Interviewer: The target is Trafficking protein particle complex subunit 2-like, from Sternorrhyncha, possibly one domain of it: MANRYYFVMVGREDNPLYQRGFSCKEANDNENKYYYEFIAHASLDLLDEQVWQTDHMYLKTIDKFNDMMVSAFVTPTGVKFLMVHDSKNEEGIKKFFTSVYELFIKYSLNPFYKINTPINSTYFDSKVNFLGRKFLTGN

The starting binder is a nanobody, numbered sequentially along its chain: QVQLVESGGGLVQSGDSLRLSCTASGRTSELDETGWYRQAPGKRRELVADIYSGGDTRYADSVKGRFTISRDNTKDTVYLQMNSLKPEDTAVYYCNAADFESDKLYWGKGTQVTVSS

Predicted starting complex, target first:
Amino acid sequence: MANRYYFVMVGREDNPLYQRGFSCKEANDNENKYYYEFIAHASLDLLDEQVWQTDHMYLKTIDKFNDMMVSAFVTPTGVKFLMVHDSKNEEGIKKFFTSVYELFIKYSLNPFYKINTPINSTYFDSKVNFLGRKFLTGN
Amino acid sequence: QVQLVESGGGLVQSGDSLRLSCTASGRTSELDETGWYRQAPGKRRELVADIYSGGDTRYADSVKGRFTISRDNTKDTVYLQMNSLKPEDTAVYYCNAADFESDKLYWGKGTQVTVSS
């Protein structure tokens, strides 16, 4: 049975920048999308508390809700990454976050991208999908 | 155990230039991202400029064309050349570095830059 992963990027004011599910079946389930977004949003206060306890970008699991966990990654600009998931694959999630952060840095070099705004790029989305297959779901 | 030490801050007049330096000391590792952030009183810390290990650079809109970030790997030092300074540039400037392999963030203690009119 494939694990569920729902990835969210949030800006400095907890504004949404990007979201995507991984798993063909679960990516198409709109009811589960709202559930995962609720879980991710609810965890942001806990994220703010835990940032002060470490000098690491990857915070591991910061929140649990029912059978779902929330893993987090923070950046120096205040952009935050969240993964709502039911996996034990913390190492894969860490590699995914780090690789997406590298991708986001390169995307931010684009003079047409305004910092702290939604990412509306099919190129970015296709690269994130590739990284999700590589580190989260496998091929 | 990496320490970042900033230098070069001070009090200058509008239109002047300053150069900030950030030197990494302690256990050496390849840093993937090094940058300058600033925080004015009552404001949130914001990116000024950073440089990625491959040499690509990024700047805040408010400093484009006036500030230049550069790196000297032989000295483990990142520079911020600040030209045409404005009173709005007054802030504590912090050096930050990230090591993706260890997933560690390092912050310096900051250096004050004050630009009088």

Designer: All structures and effects on binding described here come from computation, not experiment.

Interviewer: The first round is K104->P, in the nanobody's CDR3. What happens?

Designer: Predicted binding is much weaker. K104 lies against the target's D55 and H56 and forms a salt bridge with D55, whereas the proline variant has no reliable pose. Besides removing the charge, proline restricts the backbone, which may disturb the main-chain hydrogen bonds that binder residues 103 and 105 make to the target.

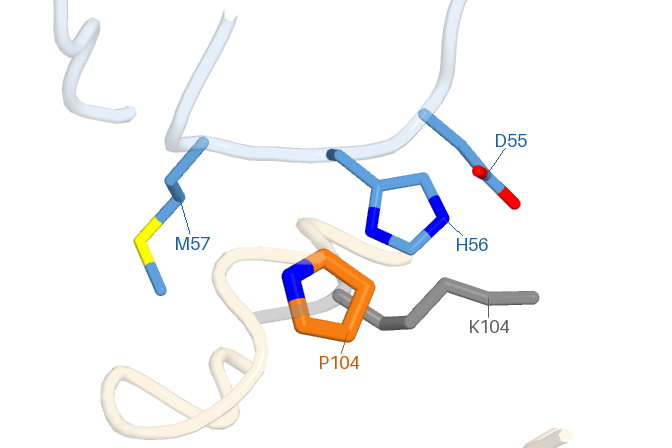
K104->P is overlaid on the earlier design's pose near D55, H56 and M57, with the old side chain gray, the new one orange and target residues blue. Dashes in these pictures mark polar contacts in a single prediction; some don't hold up in repeat predictions, and the text doesn't count them.

Interviewer: What about Y52->N, in CDR2?

Designer: That is a far poorer predicted binder. The tyrosine rests on I105 in a target helix, and with asparagine the complex cannot be modelled with confidence. A small polar amide is probably a poor cover for this hydrophobic side chain.

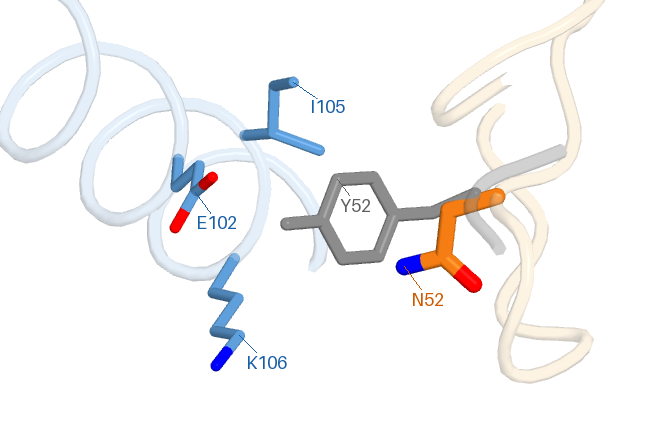
Y52->N is shown with the target's E102, I105 and K106.

Interviewer: And L105->R, in CDR3?

Designer: It is expected to be a much weaker binder. The leucine sits against the target's M57 and P76 while its backbone hydrogen-bonds to that of D55. No dependable pose emerges for arginine, whose long, charged side chain seems ill suited to those nonpolar neighbours.

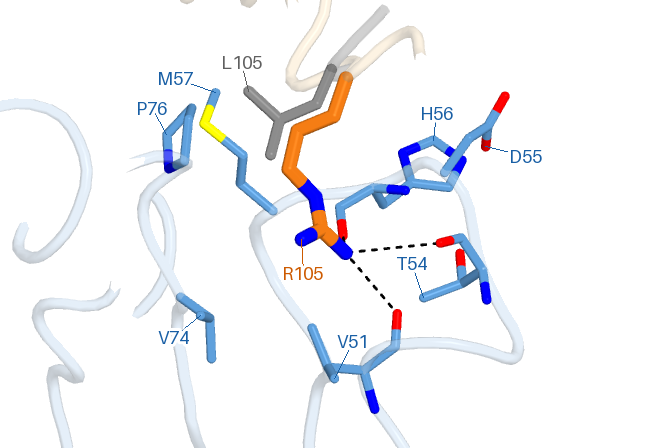
L105->R is shown among target residues including D55, M57 and P76.

Interviewer: How does L105->Y fare?

Designer: Predicted binding is again far weaker, and the binder's placement is uncertain. Tyrosine is largely hydrophobic, so I infer that the spot beside the target's M57 and P76 also selects for size and shape. The starting design remains the best design so far.

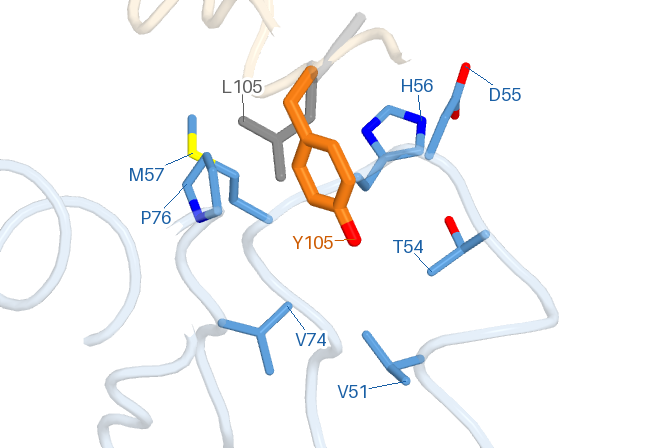
L105->Y is shown with the target's V51, D55, M57, V74 and P76.

Interviewer: What does E33->W do in CDR1?

Designer: It gives a better predicted binder and becomes the best design so far. The glutamate's hydrogen bond to the target's Y101 is replaced by tryptophan packing against P76 and T77, where a broad ring plausibly buries more surface.

Other binder residues adjust too. Y37 trades packing on P76 for a hydrogen bond to its backbone, A98 gains contact with P76 as N96 loses it, R58 reaches the target's I115, and F100 leaves the target's E102.

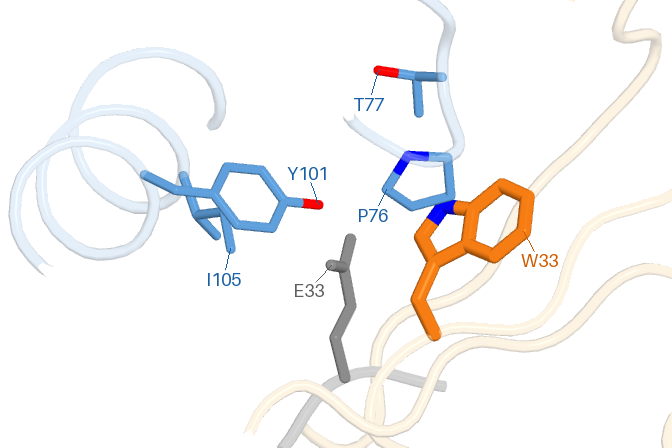
E33->W is shown with the target's P76, T77, Y101 and I105.

Interviewer: With W33 in place, what comes of F100->S in CDR3?

Designer: Predicted binding is stronger, so S100 is carried forward as well. The phenylalanine lies against the target's M57, Y101 and I105, while serine only grazes M57 and Y101. The binder's K104 also loses its packing on D55. These losses don't explain the gain, though a smaller residue might let the loop settle more easily.

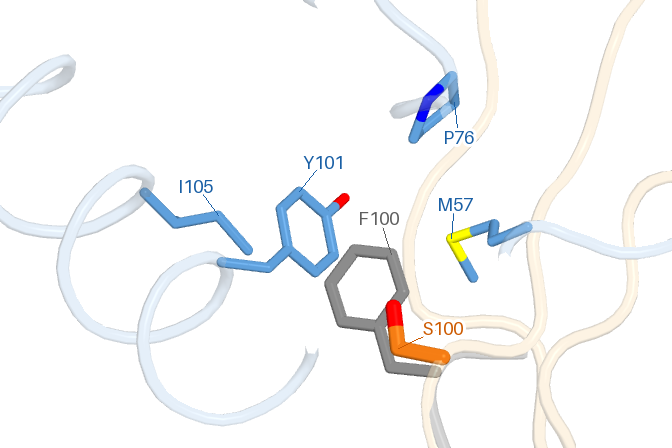
F100->S is shown with the target's M57, P76, Y101 and I105.

Interviewer: Next is K104->S, on the design with W33 and S100.

Designer: Predicted binding is about the same, and K104 stays. Here the lysine touches and hydrogen-bonds to the target's H56. Serine merely brushes D55 and M57, and the binder's D103 stops packing on H56. The lysine side chain thus looks dispensable in this design, which suggests that proline's earlier problem lies in the backbone.

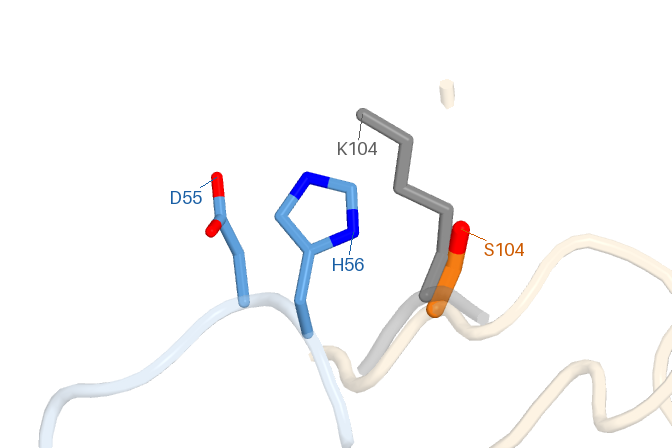
K104->S is shown with the target's D55 and H56.

Interviewer: What is the result of L105->Q?

Designer: A much poorer predicted binder. Glutamine keeps the main-chain hydrogen bond to the target's D55 and the contact with M57, but lacks leucine's packing on D55 and P76. The backbone bond is apparently not enough without a nonpolar side chain that fits.

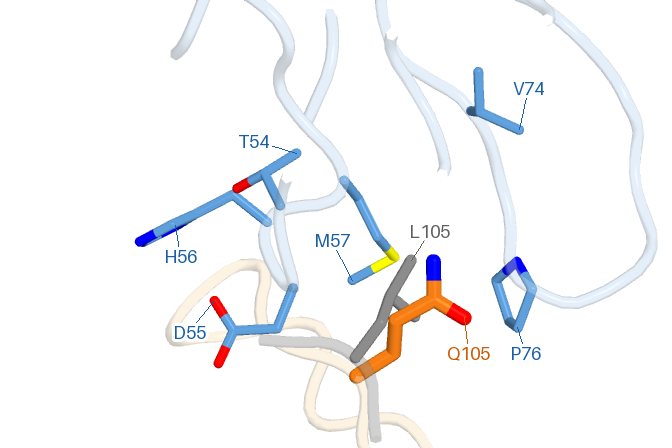
L105->Q is shown near the target's D55, M57, V74 and P76.

Interviewer: And D56->M, in CDR2?

Designer: This one is expected to be a weaker binder. Both aspartate and methionine lean on the target's L109, so the contacts don't account for the difference. A hydrophobic neighbour is no guarantee that a more hydrophobic side chain helps.

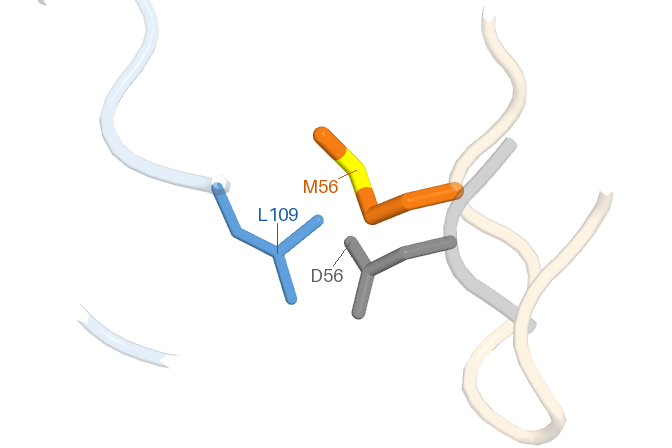
D56->M is shown beside the target's L109.

Interviewer: How about A98->Y, in CDR3?

Designer: Predicted binding is far weaker. The alanine's methyl group sits against the target's P76, and the tyrosine variant yields no trustworthy pose. There is probably too little room for a ring, especially with the binder's W33 also resting on that proline.

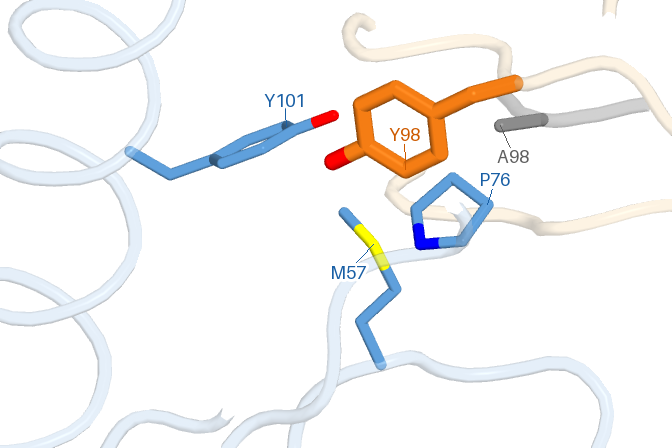
A98->Y is shown with the target's M57, P76 and Y101.

Interviewer: What does Y52->L give?

Designer: It is a much poorer predicted binder. Tyrosine now spans the target's I105 and L109, but leucine reaches only L109. The binder's R58 also loses the target's I115, although K104 regains D55. Taken with asparagine, this suggests the position needs a ring's breadth as well as hydrophobicity.

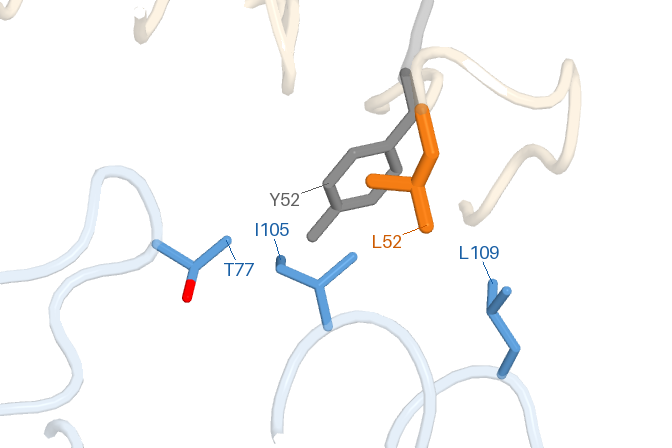
Y52->L is shown with the target's T77, I105 and L109.

Interviewer: What happens with D103->L, in CDR3?

Designer: It is expected to be a stronger binder, and joins W33 and S100 in the best design so far. Aspartate contacts the target's H56, M57, Y58 and K94, with hydrogen bonds to the backbones of M57 and Y58. Leucine gives up the side-chain bonds, keeps the backbone-to-backbone bond with M57, and nestles against M57 and F73. The binder's L47 also picks up the target's R12.

A partly buried carboxylate pays a price for shedding water, so hydrophobic packing may be the better bargain here.

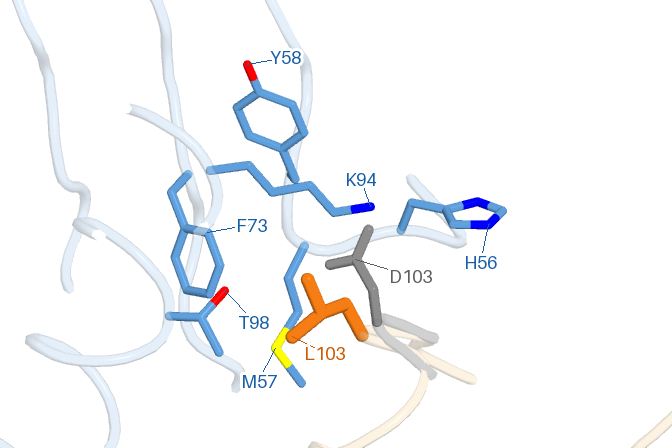
D103->L is shown with the target's H56, M57, Y58, F73, K94 and T98.

Interviewer: On that design, how does D99->N do in CDR3?

Designer: Predicted binding is essentially unchanged, so D99 is retained. Either residue hardly reaches the target's M57, which may be why the charge matters little. The binder's S100 gains a hydrogen bond to the target's Y101, without a clear benefit.

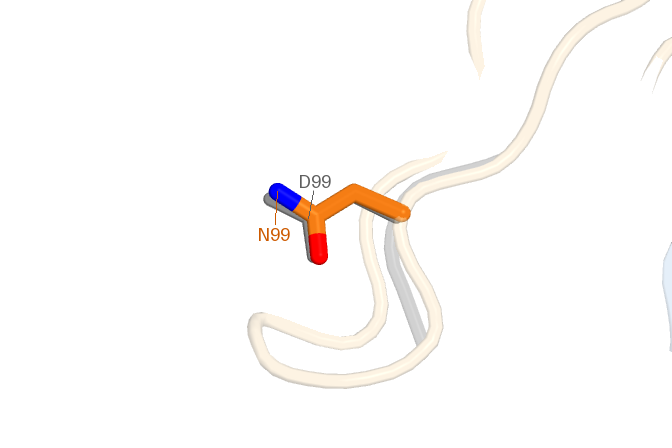
D99->N is shown with no target residue close enough to be drawn.

Interviewer: And the mutation L105->I?

Designer: Predicted binding is much weaker. The binder's isoleucine preserves the backbone bond to the target's D55 and still touches M57 and P76. However, packing on D55 disappears, as does the contact between framework Y37 and the target's W52. Isoleucine is the same size as leucine but branches closer to the backbone, so precise shape seems to matter.

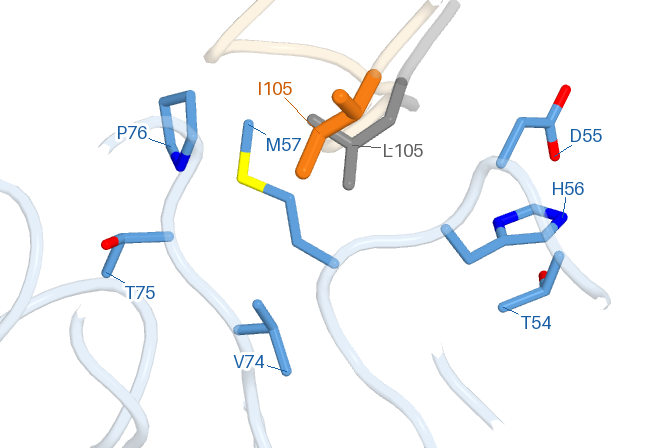
L105->I is shown among target residues including D55, M57, V74 and P76.

Interviewer: What about Y52->W in the nanobody?

Designer: It is an equally good predicted binder, more or less, and Y52 stays. Tryptophan covers the target's I105 and L109 just as tyrosine does, while the binder's S100 gains packing and a hydrogen bond with Y101. Either aromatic ring appears to serve on this helix.

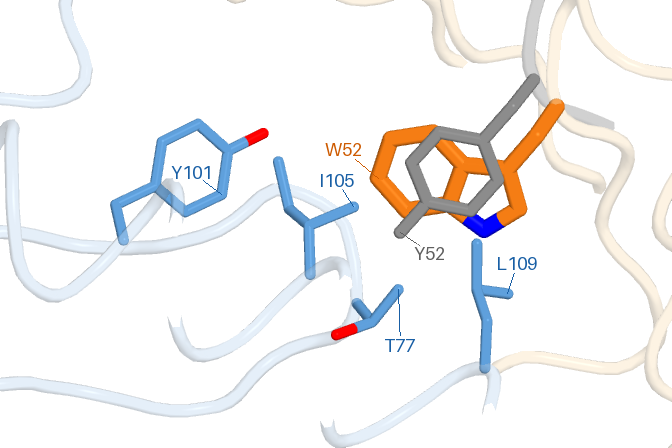
Y52->W is shown with the target's T77, Y101, I105 and L109.

Interviewer: How does D56->E compare?

Designer: Predicted binding hardly moves, and D56 is kept. Glutamate makes the same contact with the target's L109. Since both acids do better than methionine, the position may prefer a charged or polar group, though the contacts don't show why.

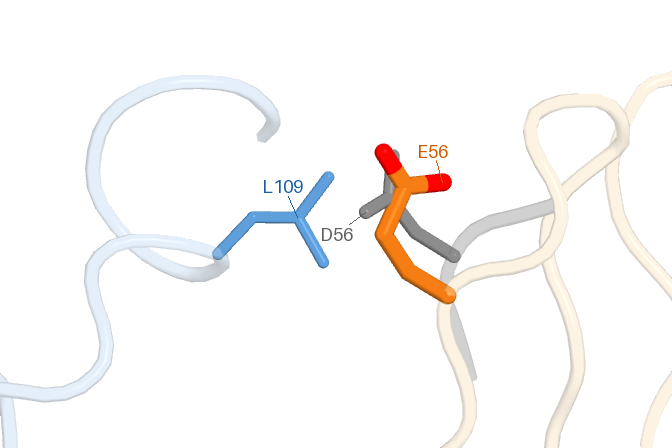
D56->E is shown beside the target's L109.

Interviewer: What follows from W33->L, in CDR1?

Designer: It is expected to be a far weaker binder. Tryptophan covers the target's P76 and T77, and with leucine no convincing pose is found. Leucine offers neither that flat ring nor the original glutamate's hydrogen bond, so tryptophan's advantage probably involves more than hydrophobicity.

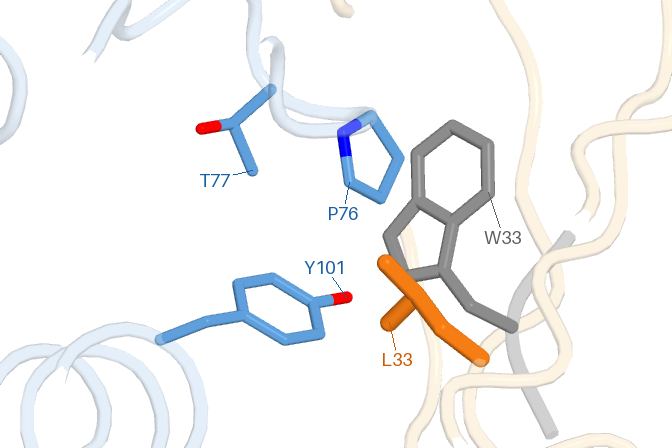
W33->L is shown with the target's P76, T77 and Y101.

Interviewer: And L105->Q, this time with L103 present?

Designer: It is once more a much poorer predicted binder. Leucine still fits against the target's D55, M57 and P76, while the glutamine variant now cannot be placed reliably at all. The new packing at binder position 103 does not appear to compensate for a polar residue here.

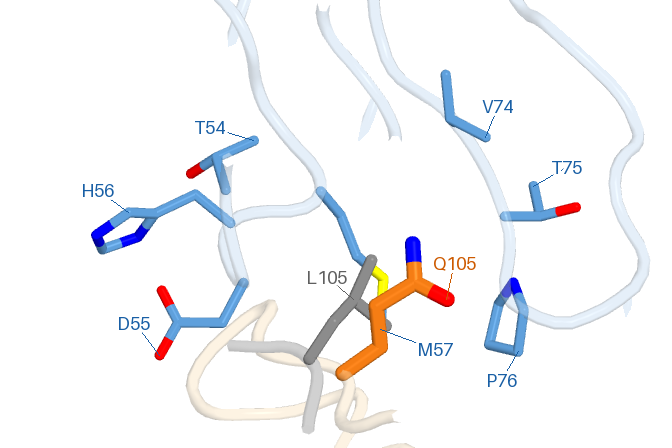
L105->Q is shown with the target's D55, H56, M57, V74 and P76.

Interviewer: Which design is best overall?

Designer: The one combining E33->W, F100->S and D103->L. It has a confidently modelled interface and is a far better predicted binder than the starting design. Its sequence is: QVQLVESGGGLVQSGDSLRLSCTASGRTSELDWTGWYRQAPGKRRELVADIYSGGDTRYADSVKGRFTISRDNTKDTVYLQMNSLKPEDTAVYYCNAADSESLKLYWGKGTQVTVSS

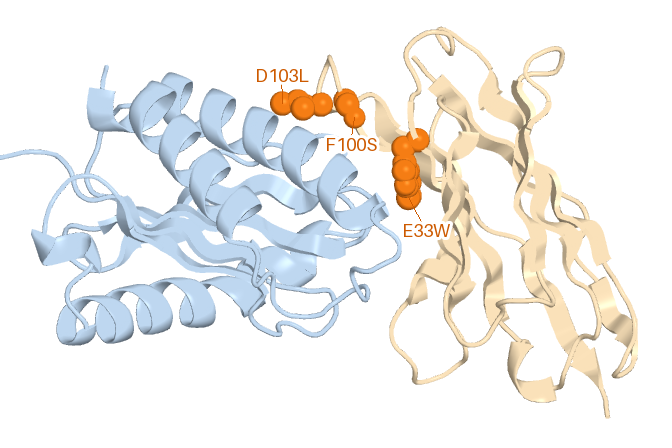
The whole final complex is shown with the target pale blue, the binder pale orange and the side chains that differ from the start as orange spheres.

Interviewer: What does this target want from a binder?

Designer: The predictions favor close nonpolar packing around the target's M57, F73, P76 and T77, supported by main-chain hydrogen bonds from CDR3 to D55 and M57. On the binder, that means leucine at 105 and 103, tryptophan at 33 and a small residue such as alanine at 98. Over the target's I105 and L109, they favor tyrosine or tryptophan at binder position 52, with an acid at 56. Serine is preferred to phenylalanine at 100, while 99 tolerates asparagine and 104 tolerates serine.

The nanobody's Y37, R45 and W107 also pack on the target's W52, its R44 and L47 meet R12, and its R58 hydrogen-bonds to S108, but their preferences are untested.

The predictions argue against proline at binder position 104, a bulky ring at 98, methionine at 56, and shrinking the aromatic residues at 33 or 52 to leucine. They argue most consistently against replacing L105, where even isoleucine gives much weaker predicted binding.